# Tuning a minibinder against a GreA/GreB family elongation factor

The target is a GreA/GreB family transcription elongation factor from Gillisia, and the sequence used may cover just one domain.

Target sequence: MKEELYKTCESYLEEKIARISHSILDLEAALTNESKSSAGDKYETSREMINIEIHKLSSQLQQFQKLQVTLEMAKRNASRDIVRMGSLVEATNATYFICIPIGEVSLGDKKVYVIGAASPIAQALIGKSVGDTFTFNAVSGAIVSIS

The binder is a helical miniprotein of 73 residues.

Starting design: SRKEELKREIDKILSKLPEEEREAVKKLVDEAIENNSEELLLEVENLKYFTPDLSEKDIDRVVELMRQAMAEN

A model of the two together, with the target as the first chain:
Amino acid sequence: MKEELYKTCESYLEEKIARISHSILDLEAALTNESKSSAGDKYETSREMINIEIHKLSSQLQQFQKLQVTLEMAKRNASRDIVRMGSLVEATNATYFICIPIGEVSLGDKKVYVIGAASPIAQALIGKSVGDTFTFNAVSGAIVSIS
Amino acid sequence: SRKEELKREIDKILSKLPEEEREAVKKLVDEAIENNSEELLLEVENLKYFTPDLSEKDIDRVVELMRQAMAEN
């Protein structure tokens, strides 16, 4: 289960990074074409808007790359005794993997919520042990297993 | 300011949540906006799985307003 979840997380981040990287490359190519074809105020405004978007996408890229580091740290942090970053938690209501914020993931017929530590549901789970209850909004349950 | 107007629109949507959960979600939203955090924005988006008081459309609107507020930074 956890090995499949790690692979899913790795693929998710790689896909996000690849998509953002391709968008940056497309904008950089557009910037080159703009410089060949025009002059004047309209040209400079177009270039400025392209550069602003490249900067925005570069910042997003760096944040997803930082999540790759977060994933690596989560692999080393798991405990069977208490819920923390890297824990796979089976509860009476659902299964949670505390790692990075992906959302609902299907592994075969099983659904797992892959959530980051900062999410309110993860905060309600962290520090809990087998047999403990947790609640966030209308979501509640008891912890059946931690791995 | 435009950022404060966007935060007020978000607060109107979040008012559908019970008070305790509303405060937790608002803290998450405010932190995501102030830090330009994609990670925390994704955590807000994923609330659609855990907050039956907010529809998926409500969550999508909050995320859109957050992206606009982050652009004002």

The site on the target includes a helical stretch (Q60, Q63, F64, L67), the segment from P101 to E104, a largely nonpolar patch (Y96, Y113, I115, P120, I121, F136, V139) and the neighboring loop residues N137 and A138. The binder meets it mainly with helix 3, the flanking loops and part of helix 2.

All structures here, and the effect of every substitution, come from computer predictions rather than measurements. Each variant is built on the current lead, initially the starting design, and compared with it.

## 1. E39R

E39R is predicted to be very harmful. The binder's E39, in helix 3, rests against the target's L67 and P101. With arginine, the complex cannot be modelled with confidence, so there are no new contacts to interpret. The reversed charge or the extra length may be responsible. The starting design remains the current lead.

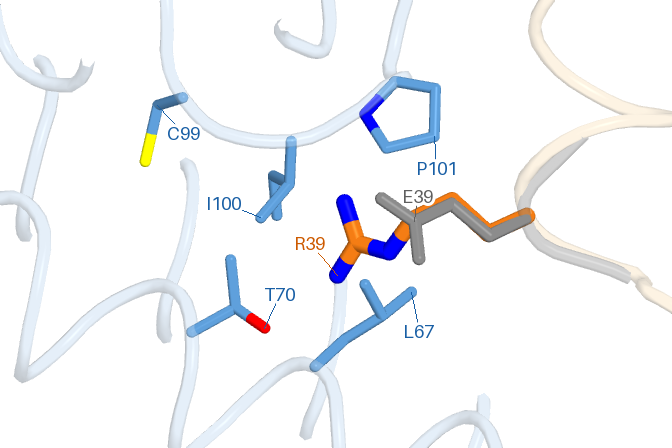
E39R is overlaid on the earlier design's pose near the target's L67 and P101, with the old side chain gray, the new one orange and target residues blue. In every panel, a dashed line is a polar contact in that particular model; the text goes by what most predictions agree on, which may be fewer bonds.

## 2. F50W

With F50W, the binder is predicted to bind much more weakly. Its F50, in helix 3, nestles among the target's Y96, Y113, I115, I121, F136 and V139. Tryptophan keeps most of these partners and makes a backbone hydrogen bond to the target's N137, but loses Y96. The binder's L47 and T51 also come away from F136, suggesting that the larger ring disturbs the fit around it. Phenylalanine stays.

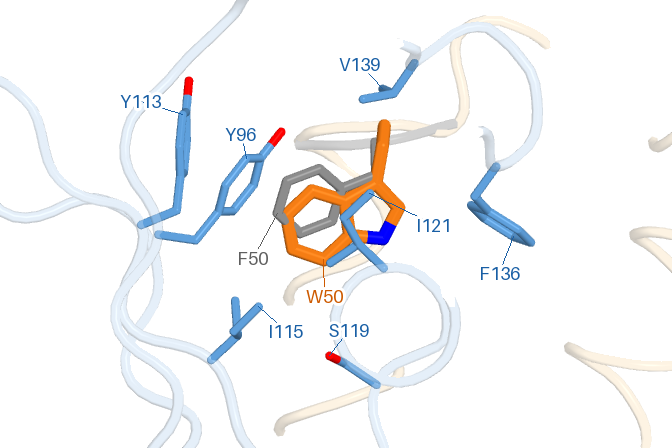
F50W is shown among the target's Y96, Y113, I115, I121, F136 and V139.

## 3. T51V

T51V is predicted to be very helpful. This binder position lies in the loop after helix 3 and touches the target's F136 both before and after. Valine resembles threonine in shape but has a methyl in place of the hydroxyl, which probably suits an aromatic neighbor better. Elsewhere, the binder's E38 gains contact with the target's F64, while its L47 loses F136. This variant becomes the current lead.

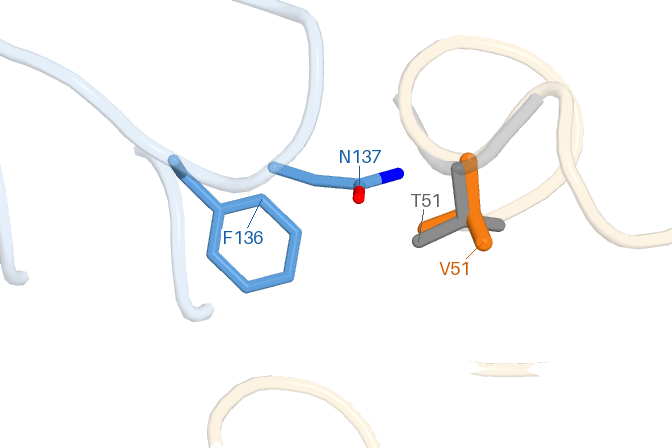
T51V is shown beside the target's F136 and N137.

## 4. E21D

The E21D variant is predicted to bind more tightly. The binder's E21, in helix 2, lies against the target's F136 and N137 and hydrogen-bonds to the N137 backbone. Aspartate keeps all this and adds a hydrogen bond to the N137 side chain, so the shorter acid seems better placed. The binder's L47 regains F136 and V51 reaches N137, although F50 loses the target's Y96. The current lead now carries T51V+E21D.

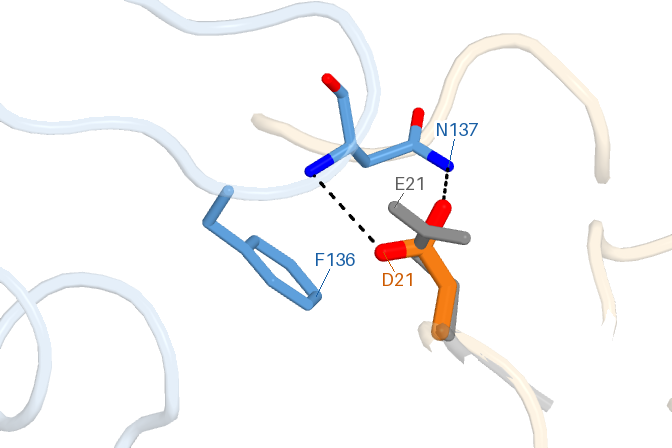
E21D is shown with the target's F136 and N137.

## 5. N46E

N46E is predicted to weaken binding sharply. The binder's N46, in helix 3, only grazes the target's P101, I102 and G103. Glutamate reaches further, contacting P101 and I115 and hydrogen-bonding to S119, while the binder's D21 loses its side-chain bond to N137. Partly burying a charge may cost more than the new contacts repay. The substitution is dropped.

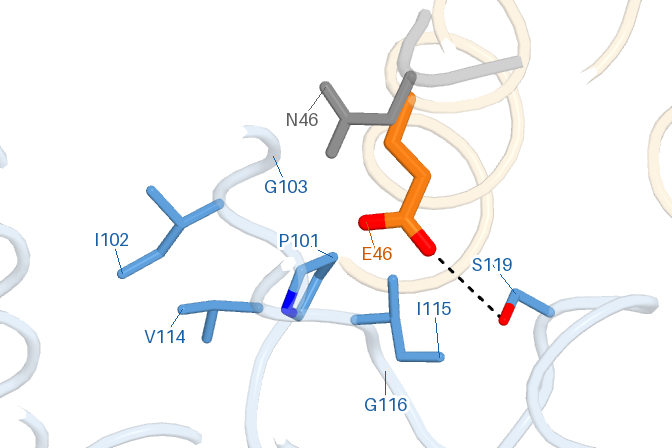
N46E is shown near the target's P101, I102, G103, I115 and S119.

## 6. S37N

S37N is predicted to be harmful. Position 37, in the binder's loop before helix 3, only brushes the target's Q63 with either side chain, so the contacts do not explain the result. Serine often caps the start of a helix, and asparagine might do so less well here. Serine is retained.

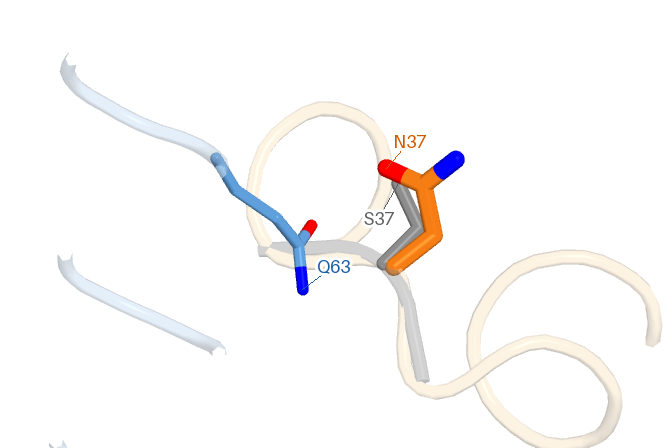
S37N is shown next to the target's Q63.

## 7. Y49K

Much weaker binding is predicted for Y49K. The binder's Y49, in helix 3, lies across the target's G103, E104 and Y113, whereas lysine keeps only Y113. The binder's F50 also shifts, losing the target's I115 and gaining Y96. A flexible chain probably cannot replace the ring's flat surface, even with a charge that might suit E104. The current lead is unchanged.

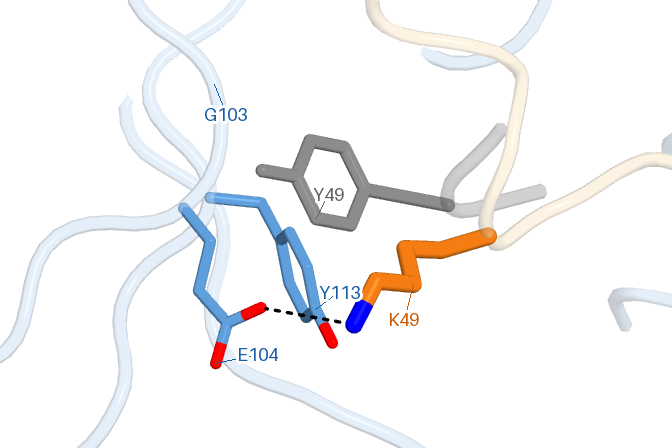
Y49K is shown with the target's G103, E104 and Y113.

## 8. F50G

F50G is predicted to be strongly harmful. Removing the binder's ring gives up packing against the target's Y113, I115, I121 and F136, leaving only a faint contact with V139. The emptied pocket is the likely cause, and glycine may also loosen the helix. The variant is set aside.

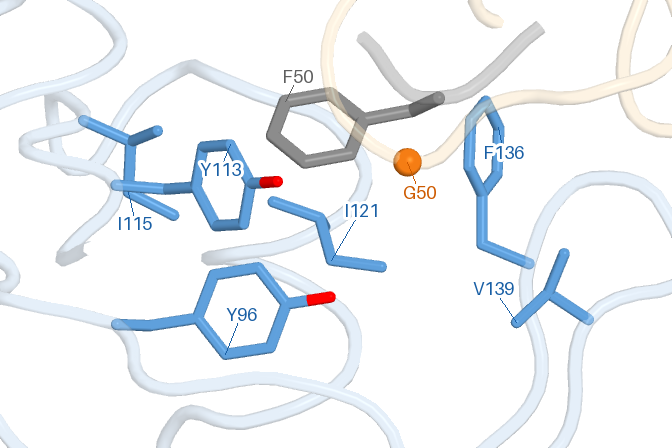
F50G is shown in the pocket formed by the target's Y96, Y113, I115, I121, F136 and V139.

## 9. Y49F

Y49F is predicted to be harmless, with no clear gain. Phenylalanine covers the target's G103, E104 and Y113 just as tyrosine does. Together with the lysine result, this suggests that the ring matters and the hydroxyl contributes little. The current lead keeps Y49.

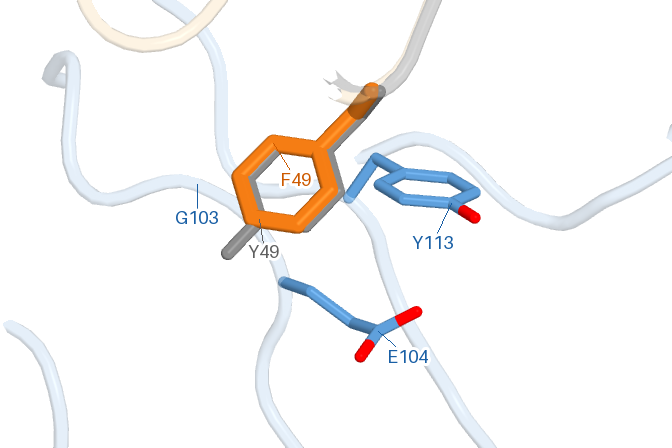
Y49F is shown against the target's G103, E104 and Y113.

## 10. E43D

E43D is predicted to be helpful. The binder's E43, in helix 3, touches the target's P101, G116 and S119 and hydrogen-bonds to the G116 backbone. Aspartate preserves that bond and the P101 and S119 contacts, though it no longer packs against G116. The binder's N46 gains a hydrogen bond to the P101 backbone and F50 recovers Y96, while L28 loses P120. The shorter acid may let helix 3 settle more comfortably. The current lead becomes T51V+E21D+E43D.

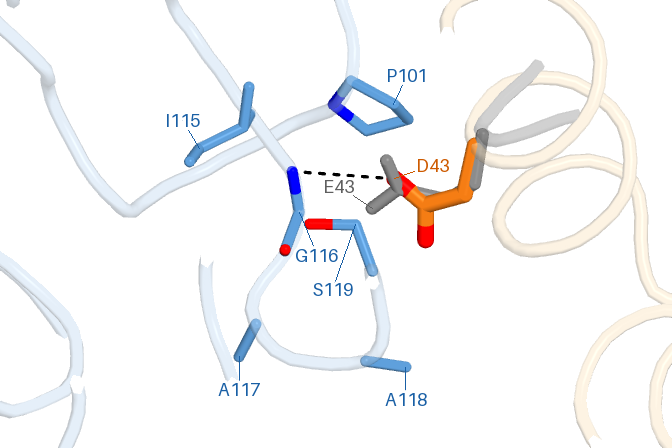
E43D is shown near the target's P101, G116 and S119.

## 11. A24V

The binder is predicted to bind more weakly with A24V. Both side chains sit in helix 2 against the target's P120. With valine, the binder's L28 regains P120, but D21 and N46 lose their hydrogen bonds to the backbones of the target's N137 and P101, and D43 leaves P101. The added bulk may nudge the binder out of position. Alanine stays.

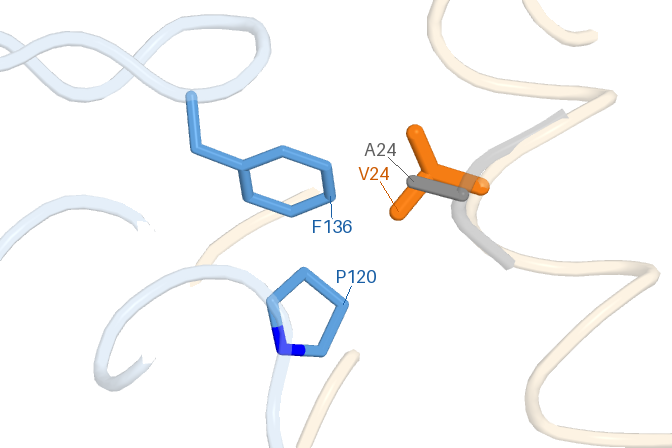
A24V is shown beside the target's P120 and F136.

## 12. F50G

F50G, made this time in the lead carrying D43, is again predicted to be very harmful. The binder's packing in the aromatic pocket shrinks to a glancing contact with the target's V139. Further off, its E38 leaves the target's Q60 and N46 loses its bond to P101. D43 apparently cannot make up for the missing ring, and F50 is kept.

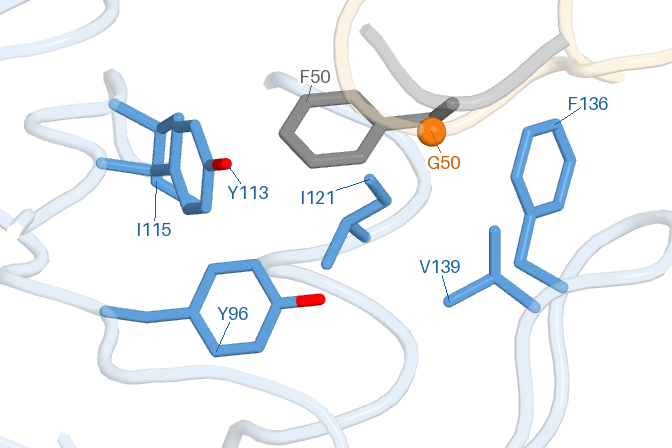
F50G is shown amid the target's Y96, Y113, I115, I121, F136 and V139.

## 13. L47I

L47I is predicted to weaken binding. The binder's L47, in helix 3, spans the target's P120 and F136, but isoleucine only skims P120. The binder's D21 and D53 also lose hydrogen bonds to the N137 side chain. The two isomers are similarly hydrophobic, so shape is the likely difference. The substitution is not carried forward.

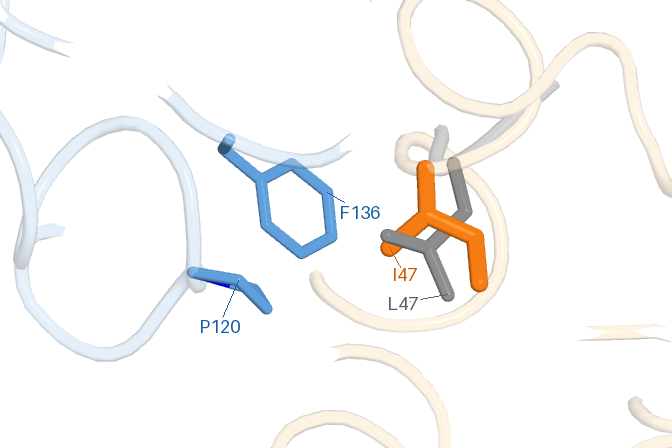
L47I is shown with the target's P120 and F136.

## 14. L47V

L47V is predicted to be harmful. Valine keeps contact with the target's P120 but misses F136. The binder's D21 and D53 lose the same bonds to N137, although F50 gains a backbone bond to it. Valine and isoleucine both branch next to the backbone, and leucine's more distant branch seems better at bridging this gap. Leucine remains.

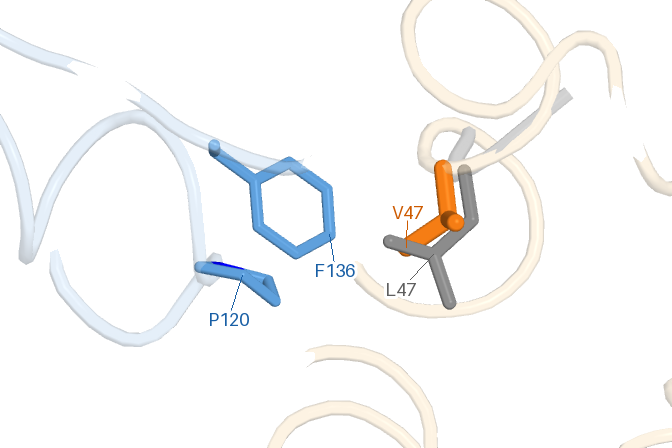
L47V is shown near the target's P120 and F136.

## 15. F50Q

Weaker binding is predicted for F50Q. Glutamine touches the target's I121 and hydrogen-bonds to its backbone, but gives up the rest of the pocket, and the binder's L47 loses F136. That bond may explain why the penalty is milder than with glycine or tryptophan, yet it seems a poor trade for the ring's packing. The current lead stands.

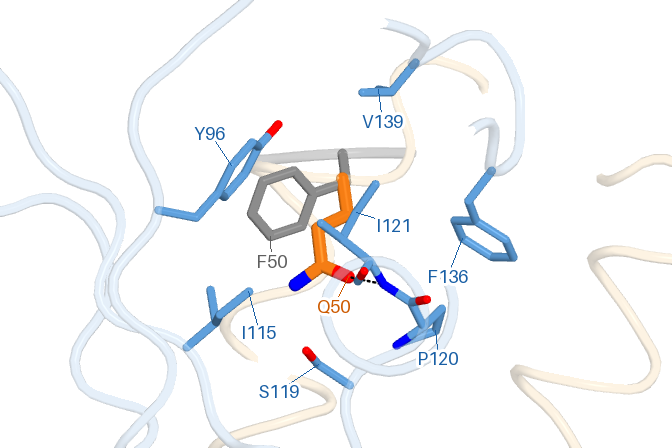
F50Q is shown among the target's Y96, I115, I121, F136 and V139.

## 16. E39D

E39D is predicted to bind more weakly. Aspartate still touches the target's L67 and P101, so its own contacts explain little. Nearby, the binder's E38 loses the target's Q60, and D43 exchanges packing on P101 for G116. As both arginine and aspartate fare worse, glutamate's length and charge may each matter. E39 is retained.

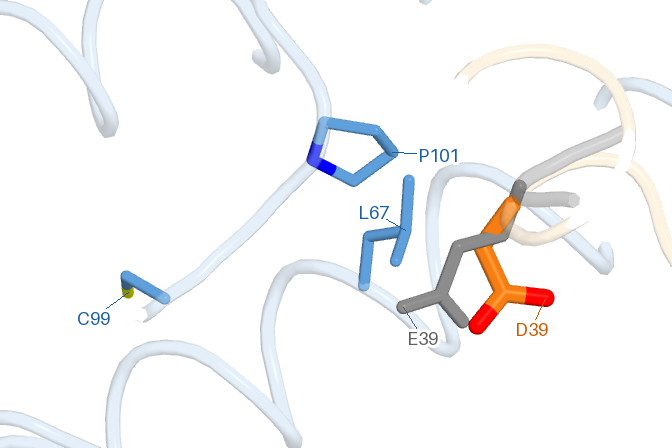
E39D is shown with the target's L67, C99 and P101.

## The final design

The best design carries E21D+E43D+T51V. It is predicted to bind much more tightly than the starting design, and its interface is modelled with confidence.

Final sequence: SRKEELKREIDKILSKLPEEDREAVKKLVDEAIENNSEELLLDVENLKYFVPDLSEKDIDRVVELMRQAMAEN

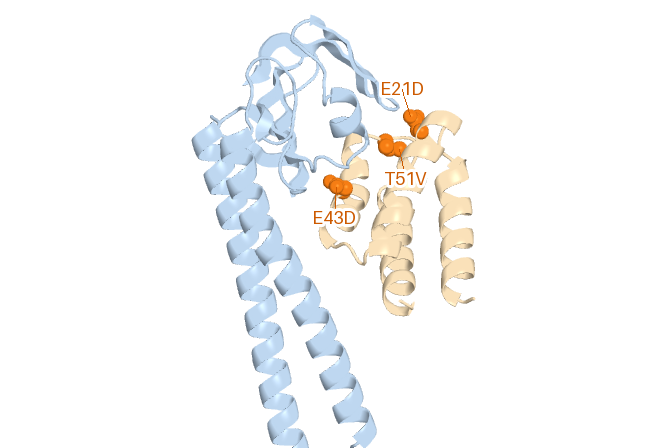
The final complex shows the target in pale blue and the binder in pale orange, with side chains that differ from the start as orange spheres.

## What this target wants from a binder

The predictions favor a nonpolar center on helix 3 and the following loop. The binder's F50 fills the pocket around the target's I115, I121 and F136, with tyrosine or phenylalanine at 49 against Y113. Leucine at 47 bridges P120 and F136, valine at 51 rests on F136, and a small alanine at 24 accommodates P120.

Around this center, they favor short polar side chains. The binder's D21 bonds to the target's N137, while D43 and N46 bond to the backbones of G116 and P101. Shorter is not always better, since position 39 prefers glutamate. The binder's N36, E38 and L42 hold the target's helical stretch in the model, but were never varied.

The predictions argue against enlarging, emptying or adding polarity to binder position 50, and against lysine at 49, glutamate at 46, arginine or aspartate at 39, asparagine at 37, valine at 24, and isoleucine or valine at 47.